Engineer: The target is a Mn-dependent DtxR family transcriptional regulator from Micrococcales.

Target sequence: MIEAALSTASPEDMDFFQAMATDDGPSATGDIGRRLGAKTNLVANYRARLLAAGLMETAGYGIVDFAMPGPRRYLRSKHTA

Starting antibody Fv, with heavy (HC) and light (LC) chains each numbered sequentially: VH: QVQLQQPGAELVKPGASVKLSCKASGYTFTYNIFHWVKQRPGRGLEWIGRIIRLIGSAKYNEKFKSKATLTVDKPSSTAYMQLSSLTSEDSAVYYCARQTGDGDSPLDYWGQGTTLTVSS VL: QAVVTQESALTTSPGETVTLTCRSSTGAVTDDNDANWVQEKPDHLFTGLIGGTSNRVPGVPARFSGSLIGDKAALTITGAQTEDEAIYFCALVEYPSSVFGGGTKLTVL

This is the structural model for those sequences.
């Protein structure tokens, strides 16, 4: 279920989600940018696409979270060093 | 003191693979991104790729996608670049450099470089 | 792939202001290109100076500044010193890659 929902994500979308998954709850977009080494406009472009795709939702001003339960634990479990 | 430690030299045979290391040291690292750069005489600098320490995600210059593989050992803050199917064109000095922060952040610290020699 | 072009060599004198430029073959350089400036001194000693067009690395002397001038990224050394004699590389983000220029050899006489 979670795997199928994420199967439409591009590699860059997955990087965005992995950066989000380091938080135990909602994520500030500025923190996501710092984790990825990405400028604000690039982060905003991915944020807009992922919100439109329904994989992510807003959780406050400048704050986003996963639109469904489970991705955070799944993404943390798939990390290979 | 932030340092990126690289071995000074590597000598390898054509057709082999080599794994170059870049060990970061210091207690001020938060969000390290390791960049790799190739330098050949008269050819300037070529960006190979970068890897995000936190998530292990790499991006590559298209020219190097089939040549280089970037990995990171997060506990030790050591980045690695494996170069495969070595030829004389791979003989160069290879640098690692760090970025810590967002896309506006500079490549502030550089390793001393590893001189790779590919010779029969 | 994009080509990033720099002056091959420039000569200045102590106390003079000199500007190095960085041009992209794909169009005007903007803040989205995250221009980086790096100094190479003898024995392959690389030091970062500027990132994100104008963000000076802590500890880099204030005489070094970065900007956009016209369609190019620029590194300006206000009051050049003899120790500034070096090769200066710029790098531009040309998504999804970064591209280095050929470097400018700065001589301070």
């Amino acid at each position: 279920m979670i795997e199928a929902a994420l199967s439409t994500a591009s590699p860059e979308d997955m990087d965005f989600f992995q950066a989000m998954a380091t938080d135990d709850g909602p994520s500030a977009t500025g923190d996501i940018g710092r984790r990825l080494g990405a400028k604000t406009n690039l982060v905003a472009n991915y944020r807009a696409r992922l919100l439109a795709a329904g994989l992510m939702e807003t959780a406050g001003y400048g704050i986003v979270d996963f639109a469904m339960p489970g991705p955070r634990r799944y993404l943390r479990s798939k990390h290979t060093a | 003191q932030v340092q990126l430690q690289q071995p000074g030299a590597e000598l390898v045979k054509p057709g082999a693979s080599v794994k170059l290391s870049c060990k970061a040291s210091g207690y001020t690292f938060t969000y390290n991104i390791f960049h790799w750069v190739k330098q050949r005489p008269g050819r300037g600098l070529e960006w190979i790729g970068r890897i995000i320490r936190l998530i292990g995600s790499a991006k590559y210059n298209e020219k190097f996608k089939s040549k280089a593989t970037l990995t990171v050992d997060k506990p030790s803050s050591t980045a690695y670049m494996q170069l495969s199917s070595l030829t004389s064109e791979d003989s160069a000095v290879y640098y690692c450099a760090r970025q810590t922060g967002d896309g506006d952040s500079p490549l502030d610290y550089w390793g001393q470089g590893t001189t790779l020699t590919v010779s029969s | 792939q994009a080509v990033v072009t720099q002056e091959s060599a420039l000569t200045t004198s102590p106390g003079e202001t000199v500007t190095l430029t960085c041009r992209s073959s794909t169009g005007a350089v903007t803040d989205d290109n995250d221009a980086n400036w790096v100094q190479e001194k003898p024995d392959h000693l690389f030091t970062g100076l500027i990132g994100g067009t104008s963000n000076r690395v802590p500890g880099v002397p204030a005489r070094f500044s970065g900007s956009l001038i016209g369609d190019k990224a620029a590194l300006t050394i206000t009051g050049a010193q003899t120790e500034d004699e070096a090769i200066y590389f710029c790098a531009l983000v040309e998504y999804p890659s970064s591209v280095f220029g050929g470097g400018t050899k700065l001589t301070v006489l």

Analyst: Every structure and binding change here is a model's prediction, not a measurement.

Engineer: The first step is HC Ser57Asp, in CDR-H2. What happens?

Analyst: It scores far below the parent, our best design so far. The serine hydrogen-bonds to target Asp15, and an aspartate would probably repel that fellow acid. This is an inference, since the variant cannot be placed reliably on the target.

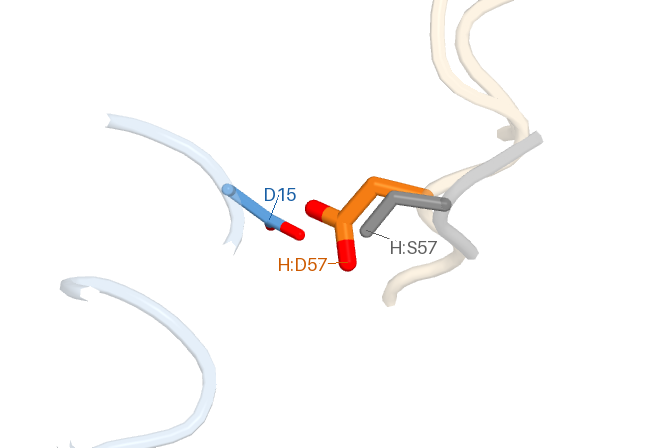
HC Ser57Asp overlaid on the parent's pose near target Asp15, with the old side chain gray, the new one orange and the target blue. Here and below, any dashes link polar atoms that lie close in one sampled model; the text goes by what most predictions agree on, which may be fewer bonds.

Engineer: What about HC Gln99Leu with HC Gly101Thr, in CDR-H3?

Analyst: The pair is predicted to boost binding and joins the parent. Position 99 gives up a faint contact with target Gly37, while 101 still grazes it. LC Tyr95 trades its hydrogen bond to target Tyr46 for packing against target Ala38, and HC Asp104 loses its salt bridge to target Lys39. The interface seems to resettle, but neither edit can be credited alone.

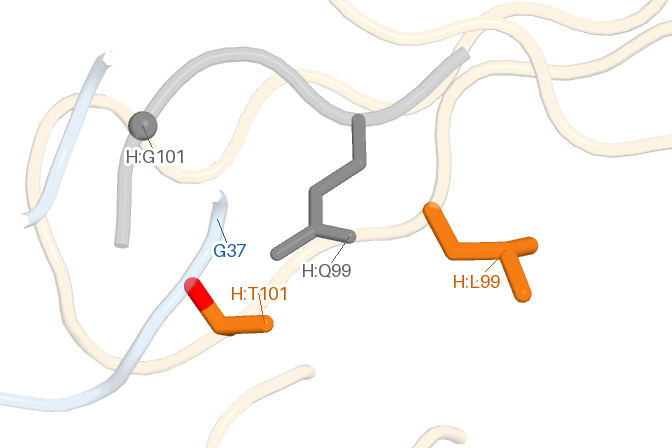
HC Gln99Leu and Gly101Thr near target Gly37.

Engineer: And HC Ser105Asn, in the same loop?

Analyst: It scores level with the parent, so serine stays. Neither small polar residue holds a contact with the target.

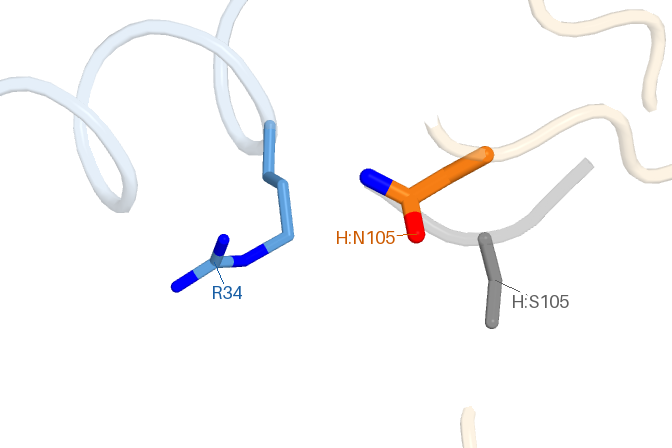
HC Ser105Asn with target Arg34.

Engineer: How does HC Asp102Gln fare?

Analyst: It is predicted to diminish binding sharply. This CDR-H3 aspartate rests against target Lys39, and the variant has no dependable pose. Glutamine is longer and neutral, so it may forfeit an attraction to the lysine or disturb the loop.

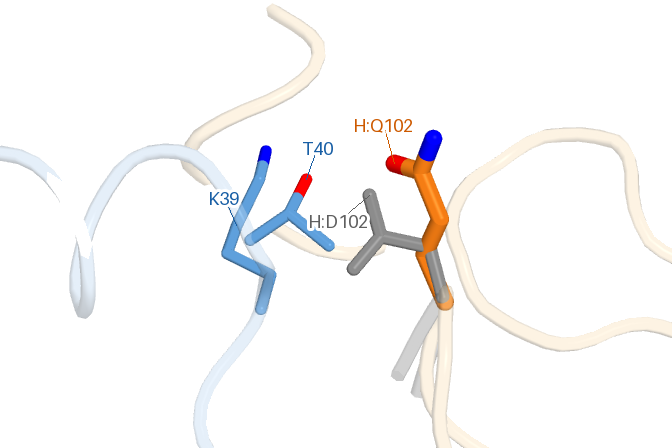
HC Asp102Gln overlaid on the parent's pose near target Lys39 and Thr40.

Engineer: What does LC Glu94Ser do in CDR-L3?

Analyst: It scores above the parent and is carried forward. Neither residue steadily touches the target, so the effect looks indirect. HC Tyr31 and HC Thr101 now pack against target Arg34, and the threonine hydrogen-bonds to its backbone, while LC Asp31 loses a backbone hydrogen bond to target Lys39. A smaller, uncharged residue may let the loops settle differently.

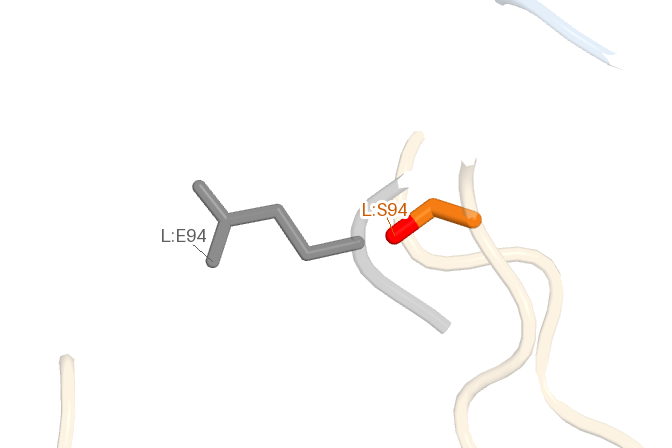
LC Glu94Ser, with no target residue near enough to draw.

Engineer: And its neighbor, LC Tyr95Leu?

Analyst: That scores far below the parent. Tyrosine lies against target Glu12, Asp15, Leu36, Ala38, Leu42 and Tyr46, and hydrogen-bonds to Asp15. Leucine only brushes target Gly37, Ala38 and Leu42, and HC Leu54 and Ile55 lose their backbone hydrogen bonds to target His79. This partly greasy, partly acidic patch seems to suit a broad ring with a polar tip.

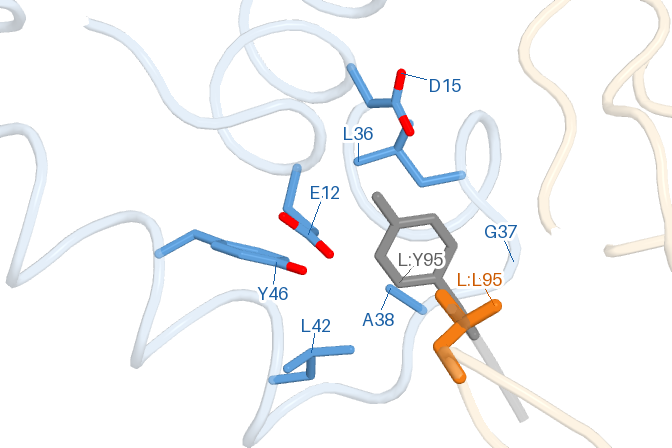
LC Tyr95Leu among target Glu12, Asp15, Leu36, Ala38, Leu42 and Tyr46.

Engineer: The next step combines HC Asp104Glu, LC Asp34Asn and LC Ser97Gly. What is the result?

Analyst: They are predicted to diminish binding. In CDR-L1, Asn34 still lies against target Lys39 but lacks the charge for aspartate's salt bridge. HC Lys74 also loses a hydrogen bond to target His79. The other edited positions make no lasting contact before or after, so the missing charge is a plausible but unisolated cause.

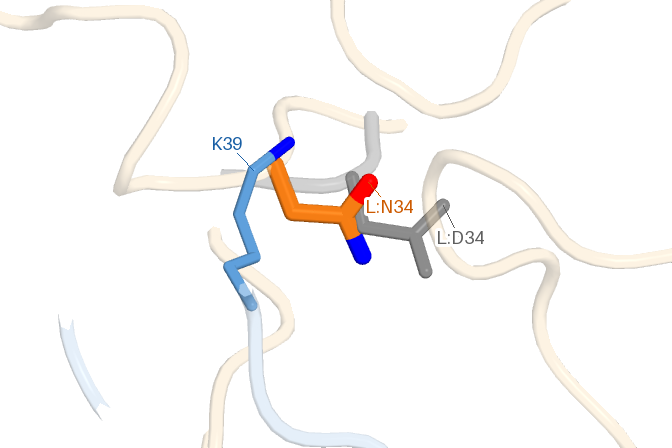
LC Asp34Asn beside target Lys39.

Engineer: What about HC Tyr31Asp, HC Gly56Asp and LC Pro96Lys?

Analyst: That set scores below the parent. In CDR-H1, Tyr31 packs against target Arg34 and Arg35, whereas aspartate hardly reaches Arg35. Lys96 sits more loosely on target Glu12 than proline does, and although HC Lys59 gains packing there, HC residues 54 to 56 let go of target His79. Lost packing may be the cost, but the edits cannot be separated.

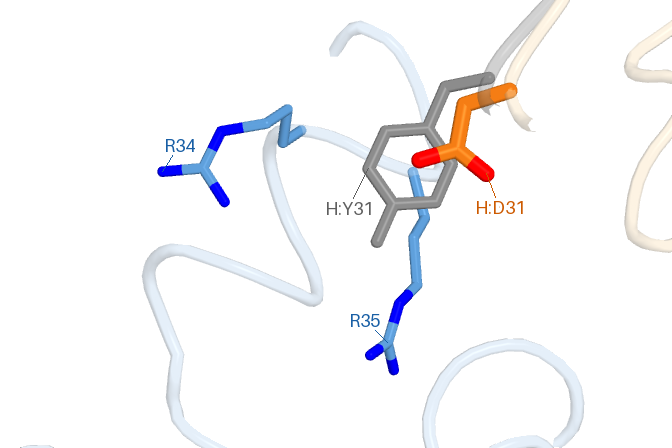
HC Tyr31Asp beside target Arg34 and Arg35.

Engineer: Suppose HC Gly56Asp and LC Pro96Lys come with LC Asn55Ser instead?

Analyst: Predicted binding is about unchanged, and the parent stays. HC Asp56 grazes target His79, LC Lys96 drifts from target Glu12 toward Leu42 and Tyr46, and LC position 55 stays out of contact. Some His79 contacts go, while LC Asp31 gains a hydrogen bond to target Asn41. This casts suspicion on HC Tyr31Asp in the previous step, unless the serine compensates here.

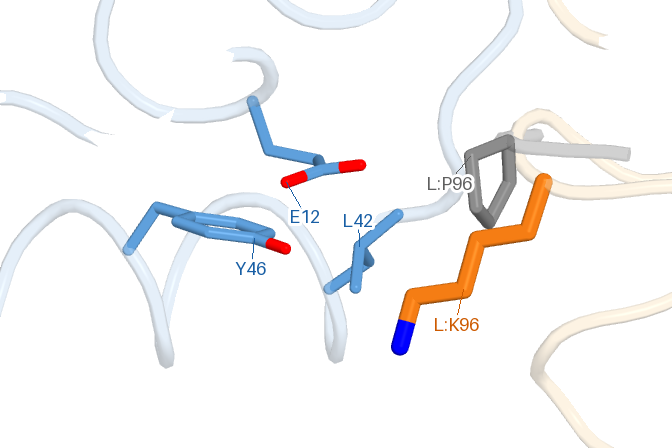
LC Pro96Lys with target Glu12, Leu42 and Tyr46.

Engineer: How about HC Ile55Leu, in CDR-H2?

Analyst: It is predicted to diminish binding greatly. Isoleucine packs against target Asp15, Gln18 and His79, while leucine shifts to Gln18 and Ala19, keeping its backbone bond to His79. HC Leu54 and Lys74 lose their hydrogen bonds to that histidine, and LC Asp34 loses its salt bridge. The side chains are isomers, so the branch point probably matters for fitting this helix.

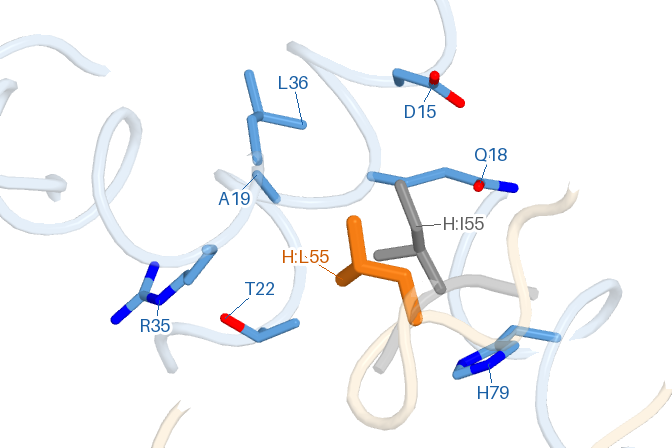
HC Ile55Leu near target Asp15, Gln18, Ala19 and His79.

Engineer: And HC Tyr31Trp with HC Gly56Phe?

Analyst: They score about even with the parent and are not kept. Tryptophan loses tyrosine's hold on target Arg34 and Arg35. Phenylalanine settles against target His79 as HC Leu54 and Ile55 release it, so gains and losses may cancel.

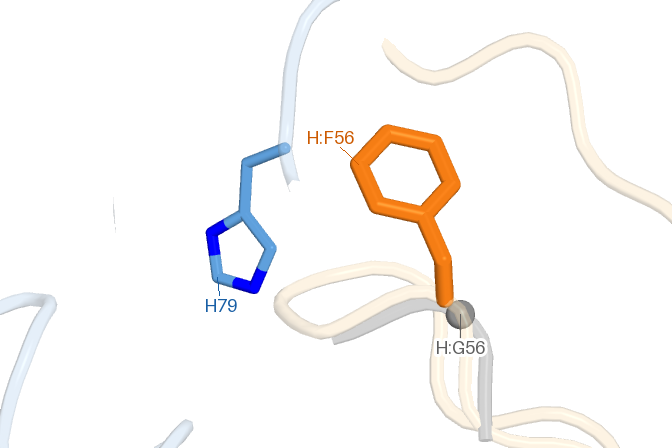
HC Gly56Phe beside target His79.

Engineer: What comes of HC Tyr31Asp, LC Asp34Asn and LC Pro96Lys together?

Analyst: The variant scores below the parent. HC Asp31 replaces the ring's packing with a salt bridge to target Arg34, and LC Lys96 stays against target Glu12. However, LC Asn34 leaves target Lys39, LC Tyr95 leaves target Ala38, and some bonds to target His79 go. The new bridge apparently cannot cover those losses.

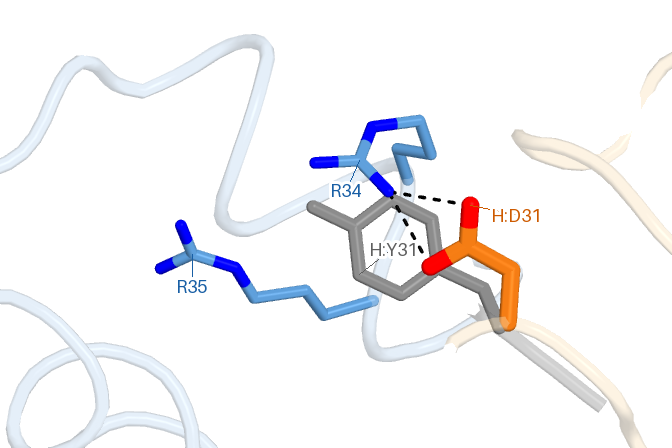
HC Tyr31Asp with target Arg34 and Arg35.

Engineer: What about HC Thr100Asn, LC Val29Ile and LC Asn55Ser?

Analyst: They are predicted to boost binding, and all enter the parent. These positions, in CDR-H3, L1 and L2, have no stable target contact before or after. HC Ile55 even loses its packing against target His79, and HC Lys74 its hydrogen bond there. The contacts don't explain this gain.

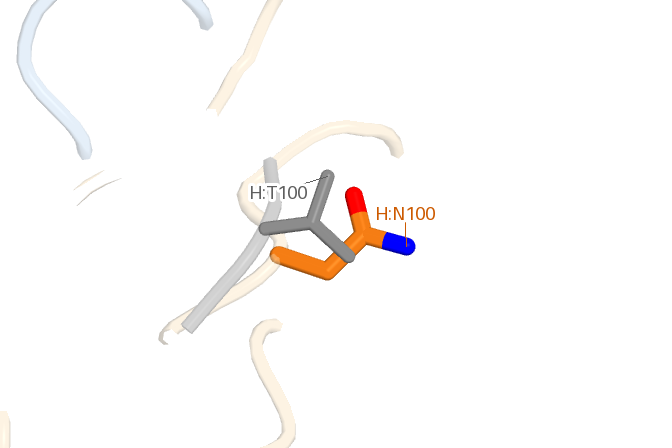
HC Thr100Asn, with no target residue within drawing range.

Engineer: How does this parent take HC Ser105Asn with LC Pro96Lys?

Analyst: Predicted binding holds steady, so neither is adopted. HC Asn105 skims target Lys39, and LC Lys96 and HC Lys59 pack against target Glu12, which proline only grazes. HC Ile55 loses its backbone bond to target His79, perhaps offsetting that.

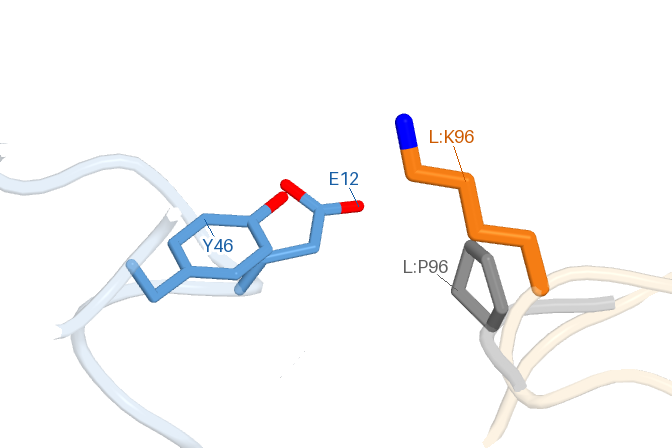
LC Pro96Lys near target Glu12 and Tyr46.

Engineer: And HC Tyr31Asp, HC Asp104Glu and HC Ser105Asn?

Analyst: They score alongside the parent, which stays. HC Asp31 and Asp102 form salt bridges to target Arg34, and HC Glu104 forms one to target Lys39. The tyrosine's packing goes, as does that of HC Thr101 against target Gly37. Exposed charges must shed water to pair, which may be why the bridges bring no net gain.

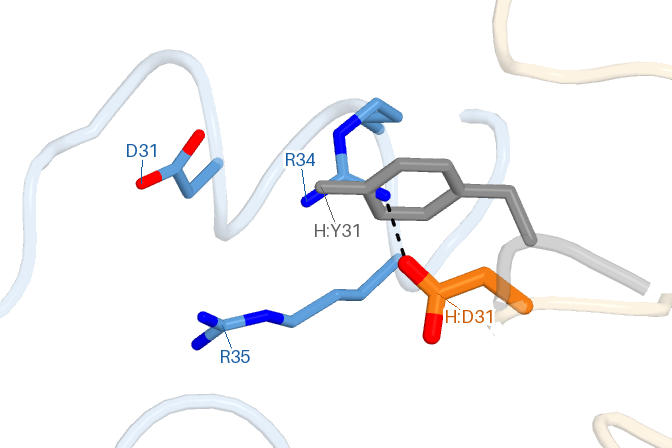
HC Tyr31Asp near target Asp31, Arg34 and Arg35.

Engineer: What do HC Gly56Asp and LC Pro96Lys do as a pair?

Analyst: They leave predicted binding much the same and are dropped. Aspartate just reaches target His79, and lysine swaps proline's light touch on target Glu12 for one on Tyr46. LC Asp34 loses its salt bridge to target Lys39, so that bridge alone may not explain the earlier setbacks.

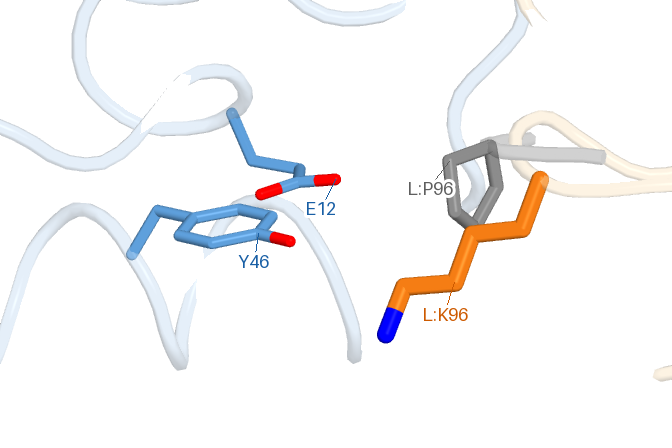
LC Pro96Lys with target Glu12 and Tyr46.

Engineer: What about HC Tyr31Glu, HC Ile55Trp and LC Asp32Glu?

Analyst: They are predicted to diminish binding. HC Glu31 bridges to target Arg34 and Arg35, HC Trp55 hydrogen-bonds to target Asp15 and spreads onto Ala19 and Leu36, and LC Glu32 bonds to the backbone of target Asn41. Meanwhile HC Ile52 leaves target Leu36, HC Leu54 leaves target Arg35, and HC Thr101 loses its bond to target Arg34. The bulky tryptophan may displace its neighbors, though it is not tested alone.

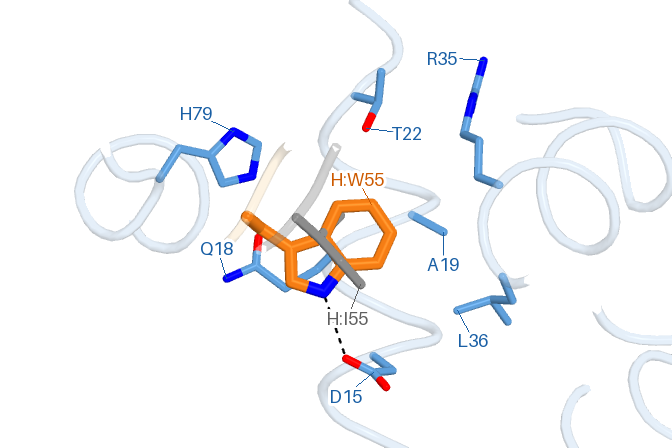
HC Ile55Trp among target Asp15, Gln18, Ala19, Leu36 and His79.

Engineer: Which design is best overall?

Analyst: The one carrying HC Gln99Leu, Thr100Asn and Gly101Thr with LC Val29Ile, Asn55Ser and Glu94Ser. It scores far above the start, with moderate confidence in its predicted interface.

Its sequence: VH: QVQLQQPGAELVKPGASVKLSCKASGYTFTYNIFHWVKQRPGRGLEWIGRIIRLIGSAKYNEKFKSKATLTVDKPSSTAYMQLSSLTSEDSAVYYCARLNTDGDSPLDYWGQGTTLTVSS VL: QAVVTQESALTTSPGETVTLTCRSSTGAITDDNDANWVQEKPDHLFTGLIGGTSSRVPGVPARFSGSLIGDKAALTITGAQTEDEAIYFCALVSYPSSVFGGGTKLTVL

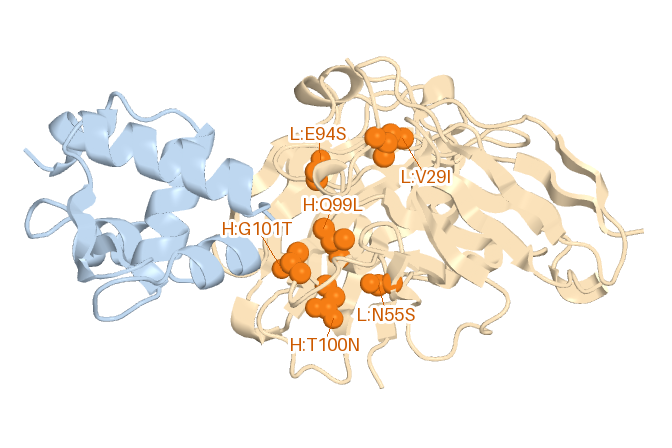
The whole complex, with the target pale blue, the binder pale orange and side chains that differ from the start as orange spheres.

Engineer: So what does this target want from a binder?

Analyst: The predictions most clearly favor tyrosine at LC 95 across the patch around target Leu36 and Leu42, isoleucine at HC 55 against target Asp15 and Gln18, a small neutral hydrogen-bond donor at HC 57, and aspartate at HC 102. Single replacements at each score far lower.

With less direct support, they favor hydrophobic residues at HC 52 and 54, tyrosine at HC 31 and threonine at HC 101 by target Arg34, lysine at HC 59 facing target Glu12, and aspartates at LC 32 and 34 facing target Asn41 and Lys39.

They argue against an acid facing target Asp15, reshaping HC 55, or trading packing for salt bridges in expectation of a gain. The predicted improvements come mostly from loop positions with little direct contact, while the main contact residues stay as they are.